Researcher: The target is a NUDIX domain-containing protein from an unclassified Haladaptatus, possibly just one domain of it.

Its sequence is: MEIPRSSKCHITDNLEQYVGQITQKAILLGPDGNVLVTRSGDHWEPPGGRFEYGGTLVGELYRELREELAIDARIGPPVDAAYGGWTDAETGNPMVTLVYRCETRE

The starting 70-residue minibinder is: GSRERLWMPVEEYLNGINLPEEYRDAAAIVKRAFLRERIRRTPGGWENASEEEKEAFLEASREVDAIYRR

Modelled complex:
Amino acid sequence: MEIPRSSKCHITDNLEQYVGQITQKAILLGPDGNVLVTRSGDHWEPPGGRFEYGGTLVGELYRELREELAIDARIGPPVDAAYGGWTDAETGNPMVTLVYRCETRE
Amino acid sequence: GSRERLWMPVEEYLNGINLPEEYRDAAAIVKRAFLRERIRRTPGGWENASEEEKEAFLEASREVDAIYRR
Repeated sequence: MEIPRSSKCHITDNLEQYVGQITQKAILLGPDGNVLVTRSGDHWEPPGGRFEYGGTLVGELYRELREELAIDARIGPPVDAAYGGWTDAETGNPMVTLVYRCETRE
Repeated sequence: GSRERLWMPVEEYLNGINLPEEYRDAAAIVKRAFLRERIRRTPGGWENASEEEKEAFLEASREVDAIYRR
């Protein structure tokens, strides 16, 4: 007996909904209004990462800050968002970036 | 892996103090987010924001848009 690969998996030819990546960035406030940035190649950027399947928006950002930076942050409200056509030469997928105001917990 | 990090002094950028080029992208992203929040909190919002704040937001927005398009 052969099991079909999947008769329920259907990719439509005409997508009217956003299909792309989500990245989350933290504006992580410390003392005196300075913000934490991390090195990325030749420049600095706010810390964060791509949202992966199976996670939650705030939960993924919190985990990224803890695992990569050893920072236990309070994730506040989103304060900005950006959409910029091409975001990754390898995938060509568009990206929405969500930006959160965050504070260190000390 | 551990990532190199530092505390970027945003006040210097907003006050016209020259930041090294490698901070430019991060500063633009932070600047737009702060300006958006400040304008949102202004009674009457955008309509009542000062011309200086509006110009700063639009300039920061062009920089952020360019960052995400490269």

Where does it sit?

Modeller: Binder residues 4 to 8 pair, backbone to backbone, with the target strand running from V35 to R39. The binder's second helix lies across target I27, P46 and D80. All structures and mutation effects here are computed predictions, not measurements.

Researcher: Could the binder mutations E11F+D25N+E37Q weaken the interaction?

Modeller: Unlikely; predicted binding stays similar, and the start remains the parent sequence. Positions 11 and 25 hardly engage the target either way. Q37 gains packing on target V79 and a hydrogen bond to R101, with no net benefit.

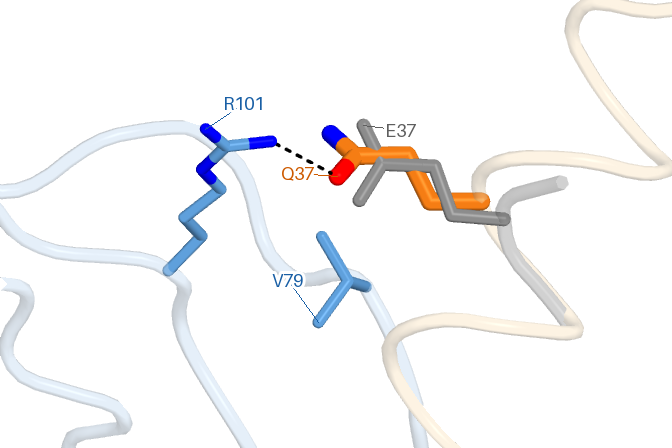
E37Q near target V79 and R101, with the old side chain gray, the new one orange and target residues blue. Dashes in these pictures mark polar contacts in a single prediction; only those that persist from model to model count as bonds in the text.

Researcher: How does binding shift, if at all, with M8F+R36N+R70L?

Modeller: It isn't predicted to shift, so the parent sequence stays. F8 keeps methionine's backbone pairing with target V35 and packing on V37. N36 trades a salt bridge with target D80 for a hydrogen bond to V79's backbone, while L70 reaches G84. Gains and losses may cancel.

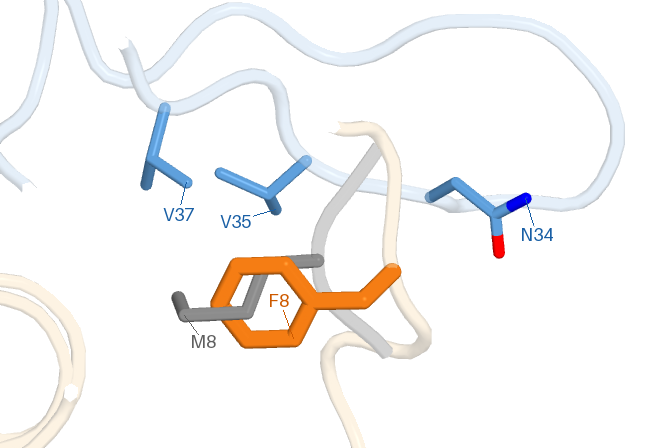
M8F beside target N34, V35 and V37.

Researcher: Is R3L+R36Q+E37R favourable?

Modeller: No, predicted binding falls, and the design is dropped. R3 and R36 form salt bridges with target E45 and D80 in the parent sequence. Removing both may cost too much, but the new complex is too uncertain to read.

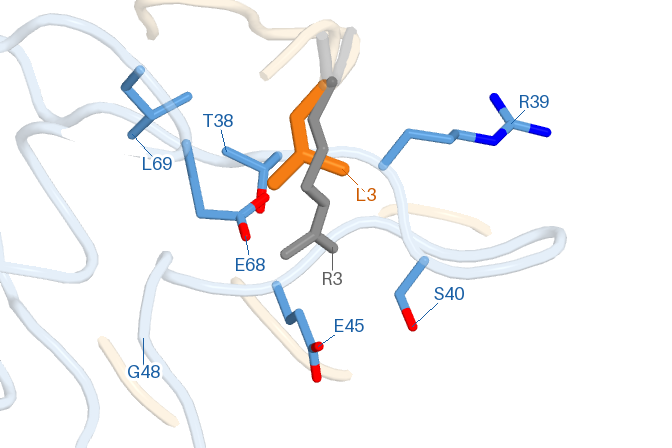
R3L near target R39, E45 and E68.

Researcher: Could A26L+I29H+Y68R weaken binding?

Modeller: Unlikely; it should strengthen predicted binding, and this becomes the parent sequence. The binder shifts. Position 26 leaves target V37, W44 and E45 for T97. Position 29 leaves target P46 and hydrogen-bonds to D80, while R68 replaces tyrosine's packing on A82 and T97 with a salt bridge to D80. Polar partners plausibly suit that carboxylate, though no mutation is isolated.

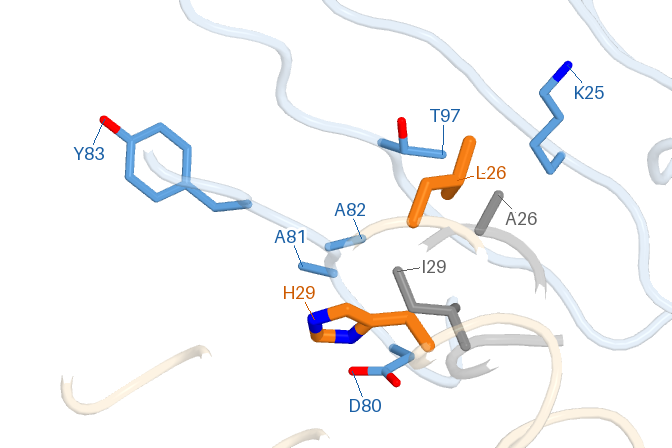
A26L+I29H near target D80, A82 and T97, with the old binder laid onto the new pose.

Researcher: What happens with S2Y+M8F+L26Q?

Modeller: Predicted binding drops sharply, so it is discarded. In the parent sequence, M8 packs on target V37 and W44, L26 rests on T97, and S2 only grazes E68. The mutant has no reliable placement, leaving the cause open.

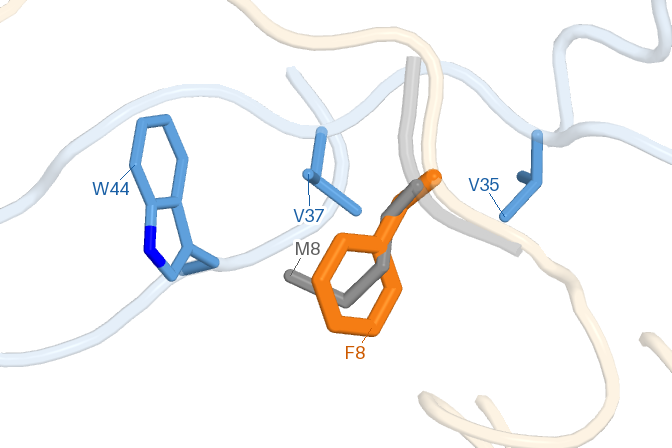
M8F beside target V35, V37 and W44.

Researcher: Is S2Y+L6E+M8F a favourable change?

Modeller: No, it is predicted to be unfavourable and isn't kept. Y2 spreads over target residues 67 to 70, and E6 and F8 retain their predecessors' contacts. However, E6 puts a charge against target W44, where leucine is probably more comfortable.

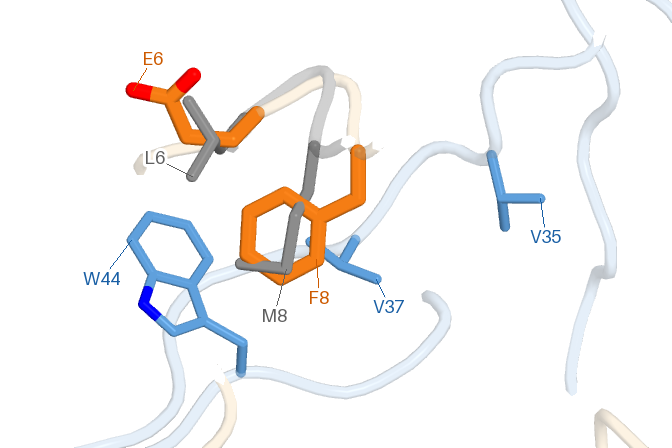
L6E+M8F against target V35, V37 and W44.

Researcher: Could L6A+Y13M+N18H weaken the interaction?

Modeller: Yes, the prediction is weaker, so the parent sequence holds. A6 still touches target W44 but offers less nonpolar surface. Position 13 moves from target V37 to V35, and H18 gains backbone pairing with W44. Smaller side chains at 6 and 13 may outweigh that gain.

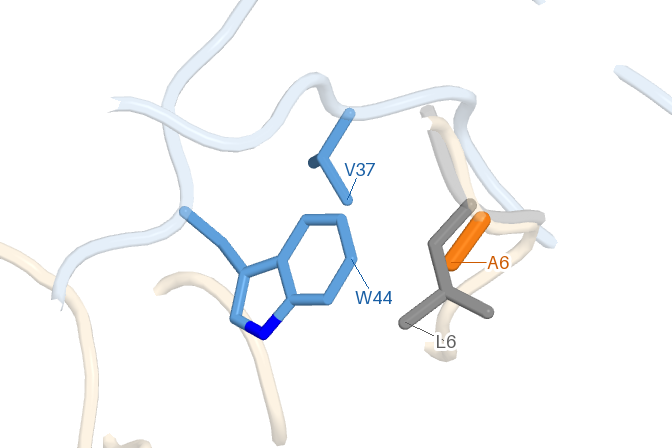
L6A beside target V37 and W44.

Researcher: How does binding shift with S2Y+L26Q+H29I?

Modeller: It shifts strongly upward in the prediction, making this the parent sequence. The binder repositions again. Y2 packs on target E68 and A70. Q26 leaves T97 to hydrogen-bond with the backbone of target G85 and lie against W86. The restored I29 gives up histidine's bond to D80 and packs on target A82 and W86, while binder Y13 gains E45 and P46.

An amide suits exposed loop backbone, and isoleucine suits the nonpolar surface beside it. S2Y and L26Q fare badly alongside M8F with H29 present, so their value seems to depend on context.

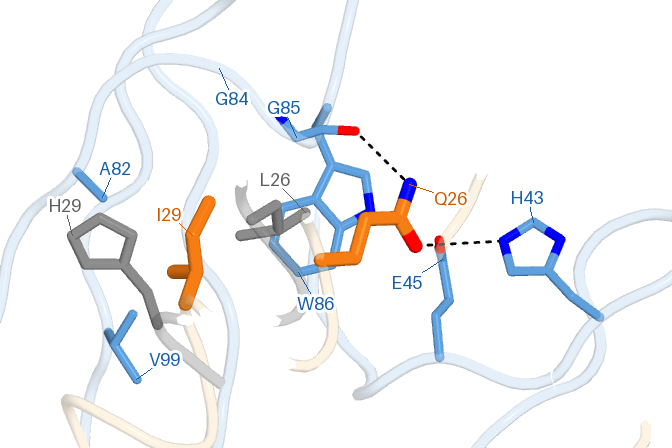
L26Q+H29I near target A82, G85 and W86.

Researcher: Is Y13L+R41H+V64L favourable?

Modeller: No, it is modelled as much weaker and is rejected. Y13 spans target V37, E45 and P46, whereas leucine reaches only V35. H41 loses arginine's contact with target R101, and position 64 stays peripheral. Losing the broad ring may be the main cost.

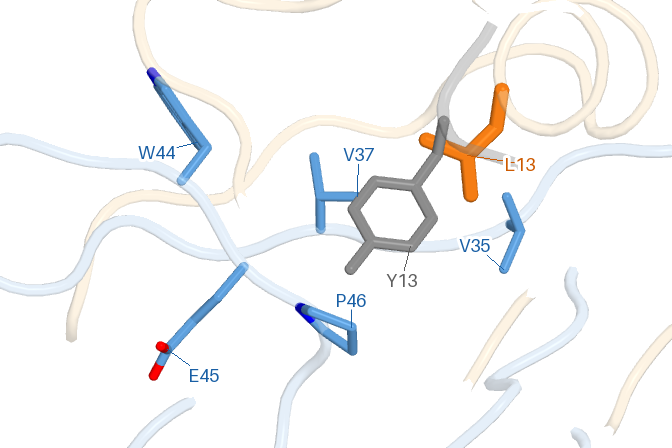
Y13L near target V35, V37, E45 and P46.

Researcher: Could Y13F+Y23H+R41D weaken binding?

Modeller: Yes, predicted binding weakens greatly, and the parent sequence stands. F13 keeps target V37 and P46 but loses E45. H23 loses tyrosine's hydrogen bond to target D42 and packing on H43. D41 turns a like-charge encounter with target R101 into a salt bridge, which apparently cannot compensate.

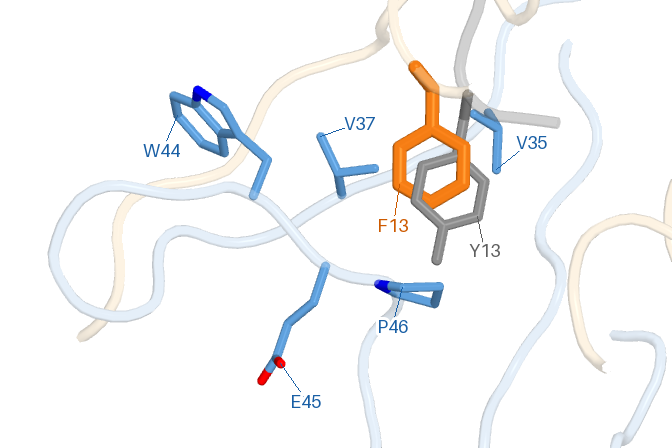
Y13F near target V37, E45 and P46.

Researcher: Which way does L6Y+M8N+L19V move binding?

Modeller: Far downward, as predicted, so it isn't carried forward. Backbone pairing survives, and Y6 adds packing on target V37. But N8 loses methionine's packing on target V37 and W44, and the shorter V19 no longer reaches H43. Pairing alone seems insufficient without nonpolar cover.

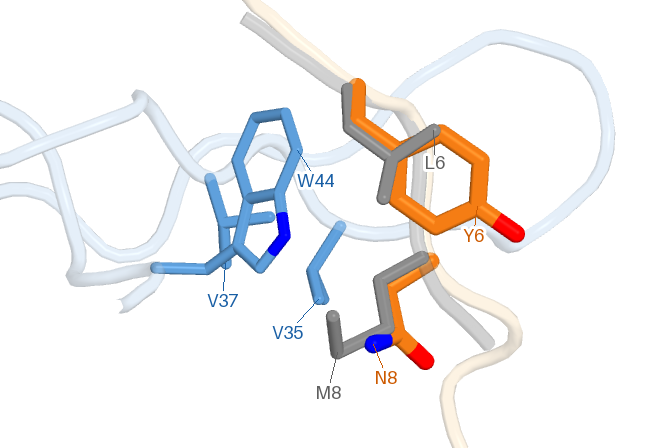
L6Y+M8N against target V35, V37 and W44.

Researcher: Does W7N+I29D+R32H favour binding?

Modeller: No, the predicted loss is large, and it is set aside. No dependable pose emerges, so only the old contacts offer clues. W7 covers target residues 28 to 30 and 34 to 36, I29 packs on A82 and W86, and R32 pairs with D80. Small polar replacements probably strip that packing, and D29 could repel target D80.

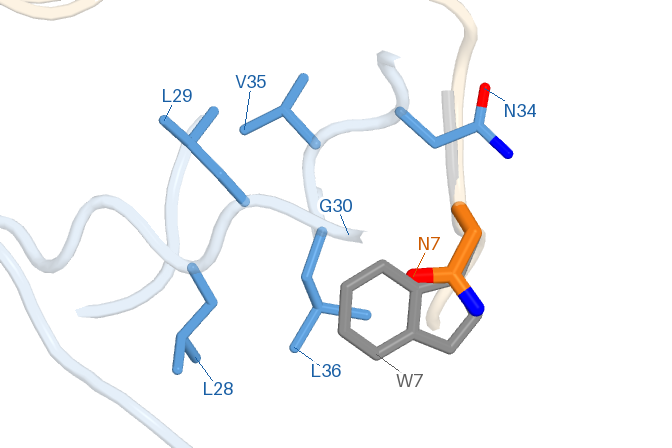
W7N near target L28, G30, N34 and L36.

Researcher: Could Y2M+R5G+Y23W weaken the interaction?

Modeller: Yes, predicted binding is far weaker, so the parent sequence stays. Glycine removes R5's packing on target L36, L69 and I71 and its hydrogen bond to L69's backbone, and may loosen the strand. M2 moves from target E68 to L69, keeping A70. W23 retains target H43 but loses the bond to D42.

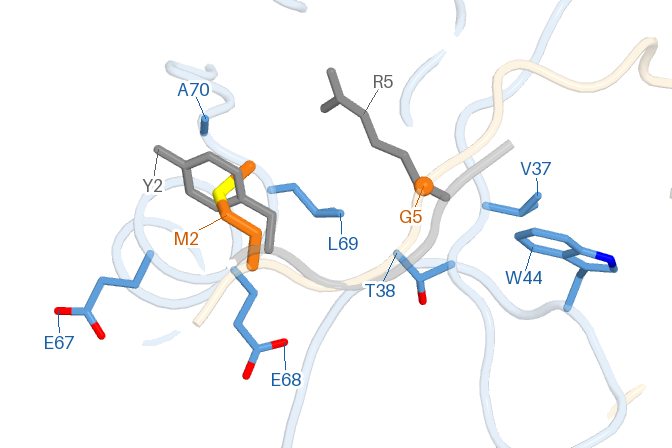
Y2M+R5G near target E68, L69 and A70.

Researcher: How does binding respond to R32N+A33I+R36Y?

Modeller: It is predicted to fall steeply, and the design is dropped. Both arginines' salt bridges to target D80 disappear, and neither replacement finds a steady partner. Position 33 also leaves target D80 and V99 for I27 and V79. The helix appears to lose its hold on that carboxylate.

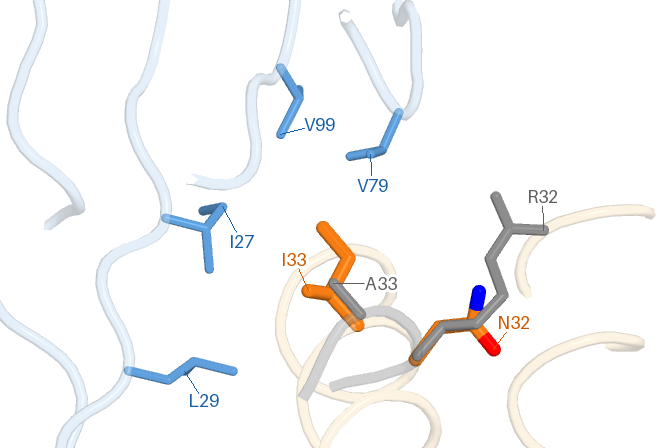
R32N+A33I near target I27, V79 and V99, with the old binder laid onto the new pose.

Researcher: Is V10L+R36L+R69M favourable?

Modeller: No, it is computed to be weaker and isn't kept. L10 retains backbone pairing with target G33 and adds L29. But L36 cannot form a salt bridge with target D80, and M69 loses arginine's packing on Y83 and P94 and hydrogen bond to G92's backbone. Those losses plausibly dominate.

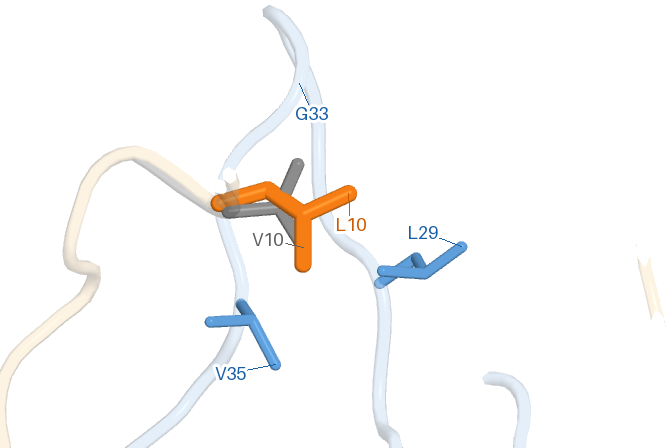
V10L beside target L29, G33 and V35.

Researcher: Could Y2H+R36L+V64F weaken binding?

Modeller: Yes, the predicted drop is large, so it is rejected. H2 pairs with the backbone of target E68 but loses tyrosine's packing on E68 and A70. L36 again gives up target D80, and F64's new packing on A82 evidently falls short of making up the difference.

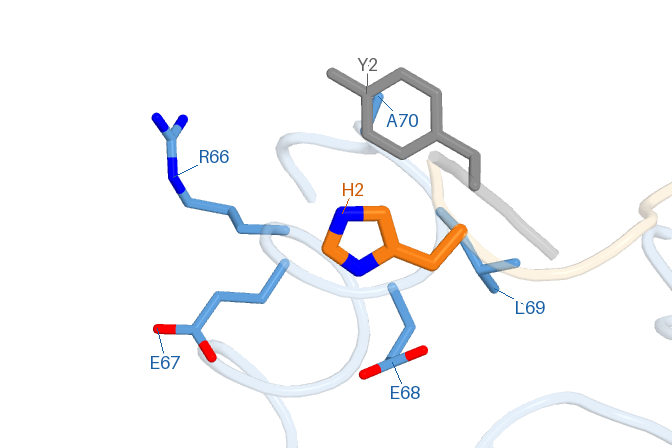
Y2H beside target E68, L69 and A70.

Researcher: Which design is best overall?

Modeller: The one produced by S2Y+L26Q+H29I. Relative to the start it carries S2Y+A26Q+Y68R, with a confidently modelled interface and far better predicted binding.

Its sequence is: GYRERLWMPVEEYLNGINLPEEYRDQAAIVKRAFLRERIRRTPGGWENASEEEKEAFLEASREVDAIRRR

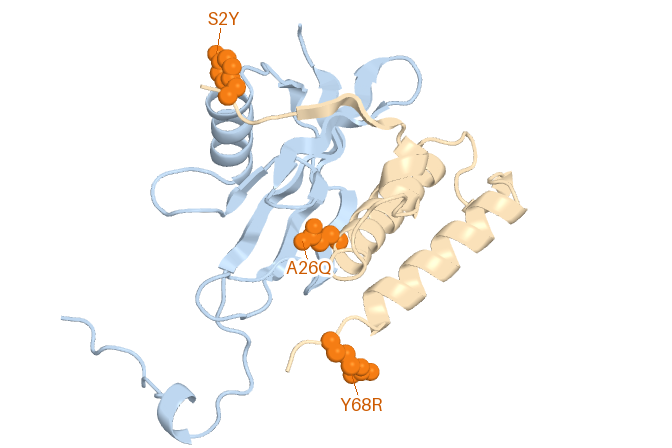
The final complex, with the target pale blue, the binder pale orange and side chains that differ from the start as orange spheres.

Researcher: So what does this target want from a binder?

Modeller: Mutations come in groups, so individual preferences are inferences. The predictions favour a strand paired with target V35 to R39, carrying nonpolar side chains at binder 6 and 8 over W44, tryptophan at 7, and a long arginine at 5 reaching L69. They favour tyrosines at binder 2, 13 and 23, facing target E68, E45 and D42 respectively.

On the helix, they favour glutamine at 26 with isoleucine at 29 against target W86, a small residue at 33, and arginines at 32 and 36 facing D80, although asparagine at 36 is tolerated in the starting design. Binder R69 adds a hold near target Y83.

They disfavour shrinking the strand's side chains, making its nonpolar ones polar, and removing several arginines together. A new salt bridge or hydrogen bond seems a poor exchange for established packing elsewhere.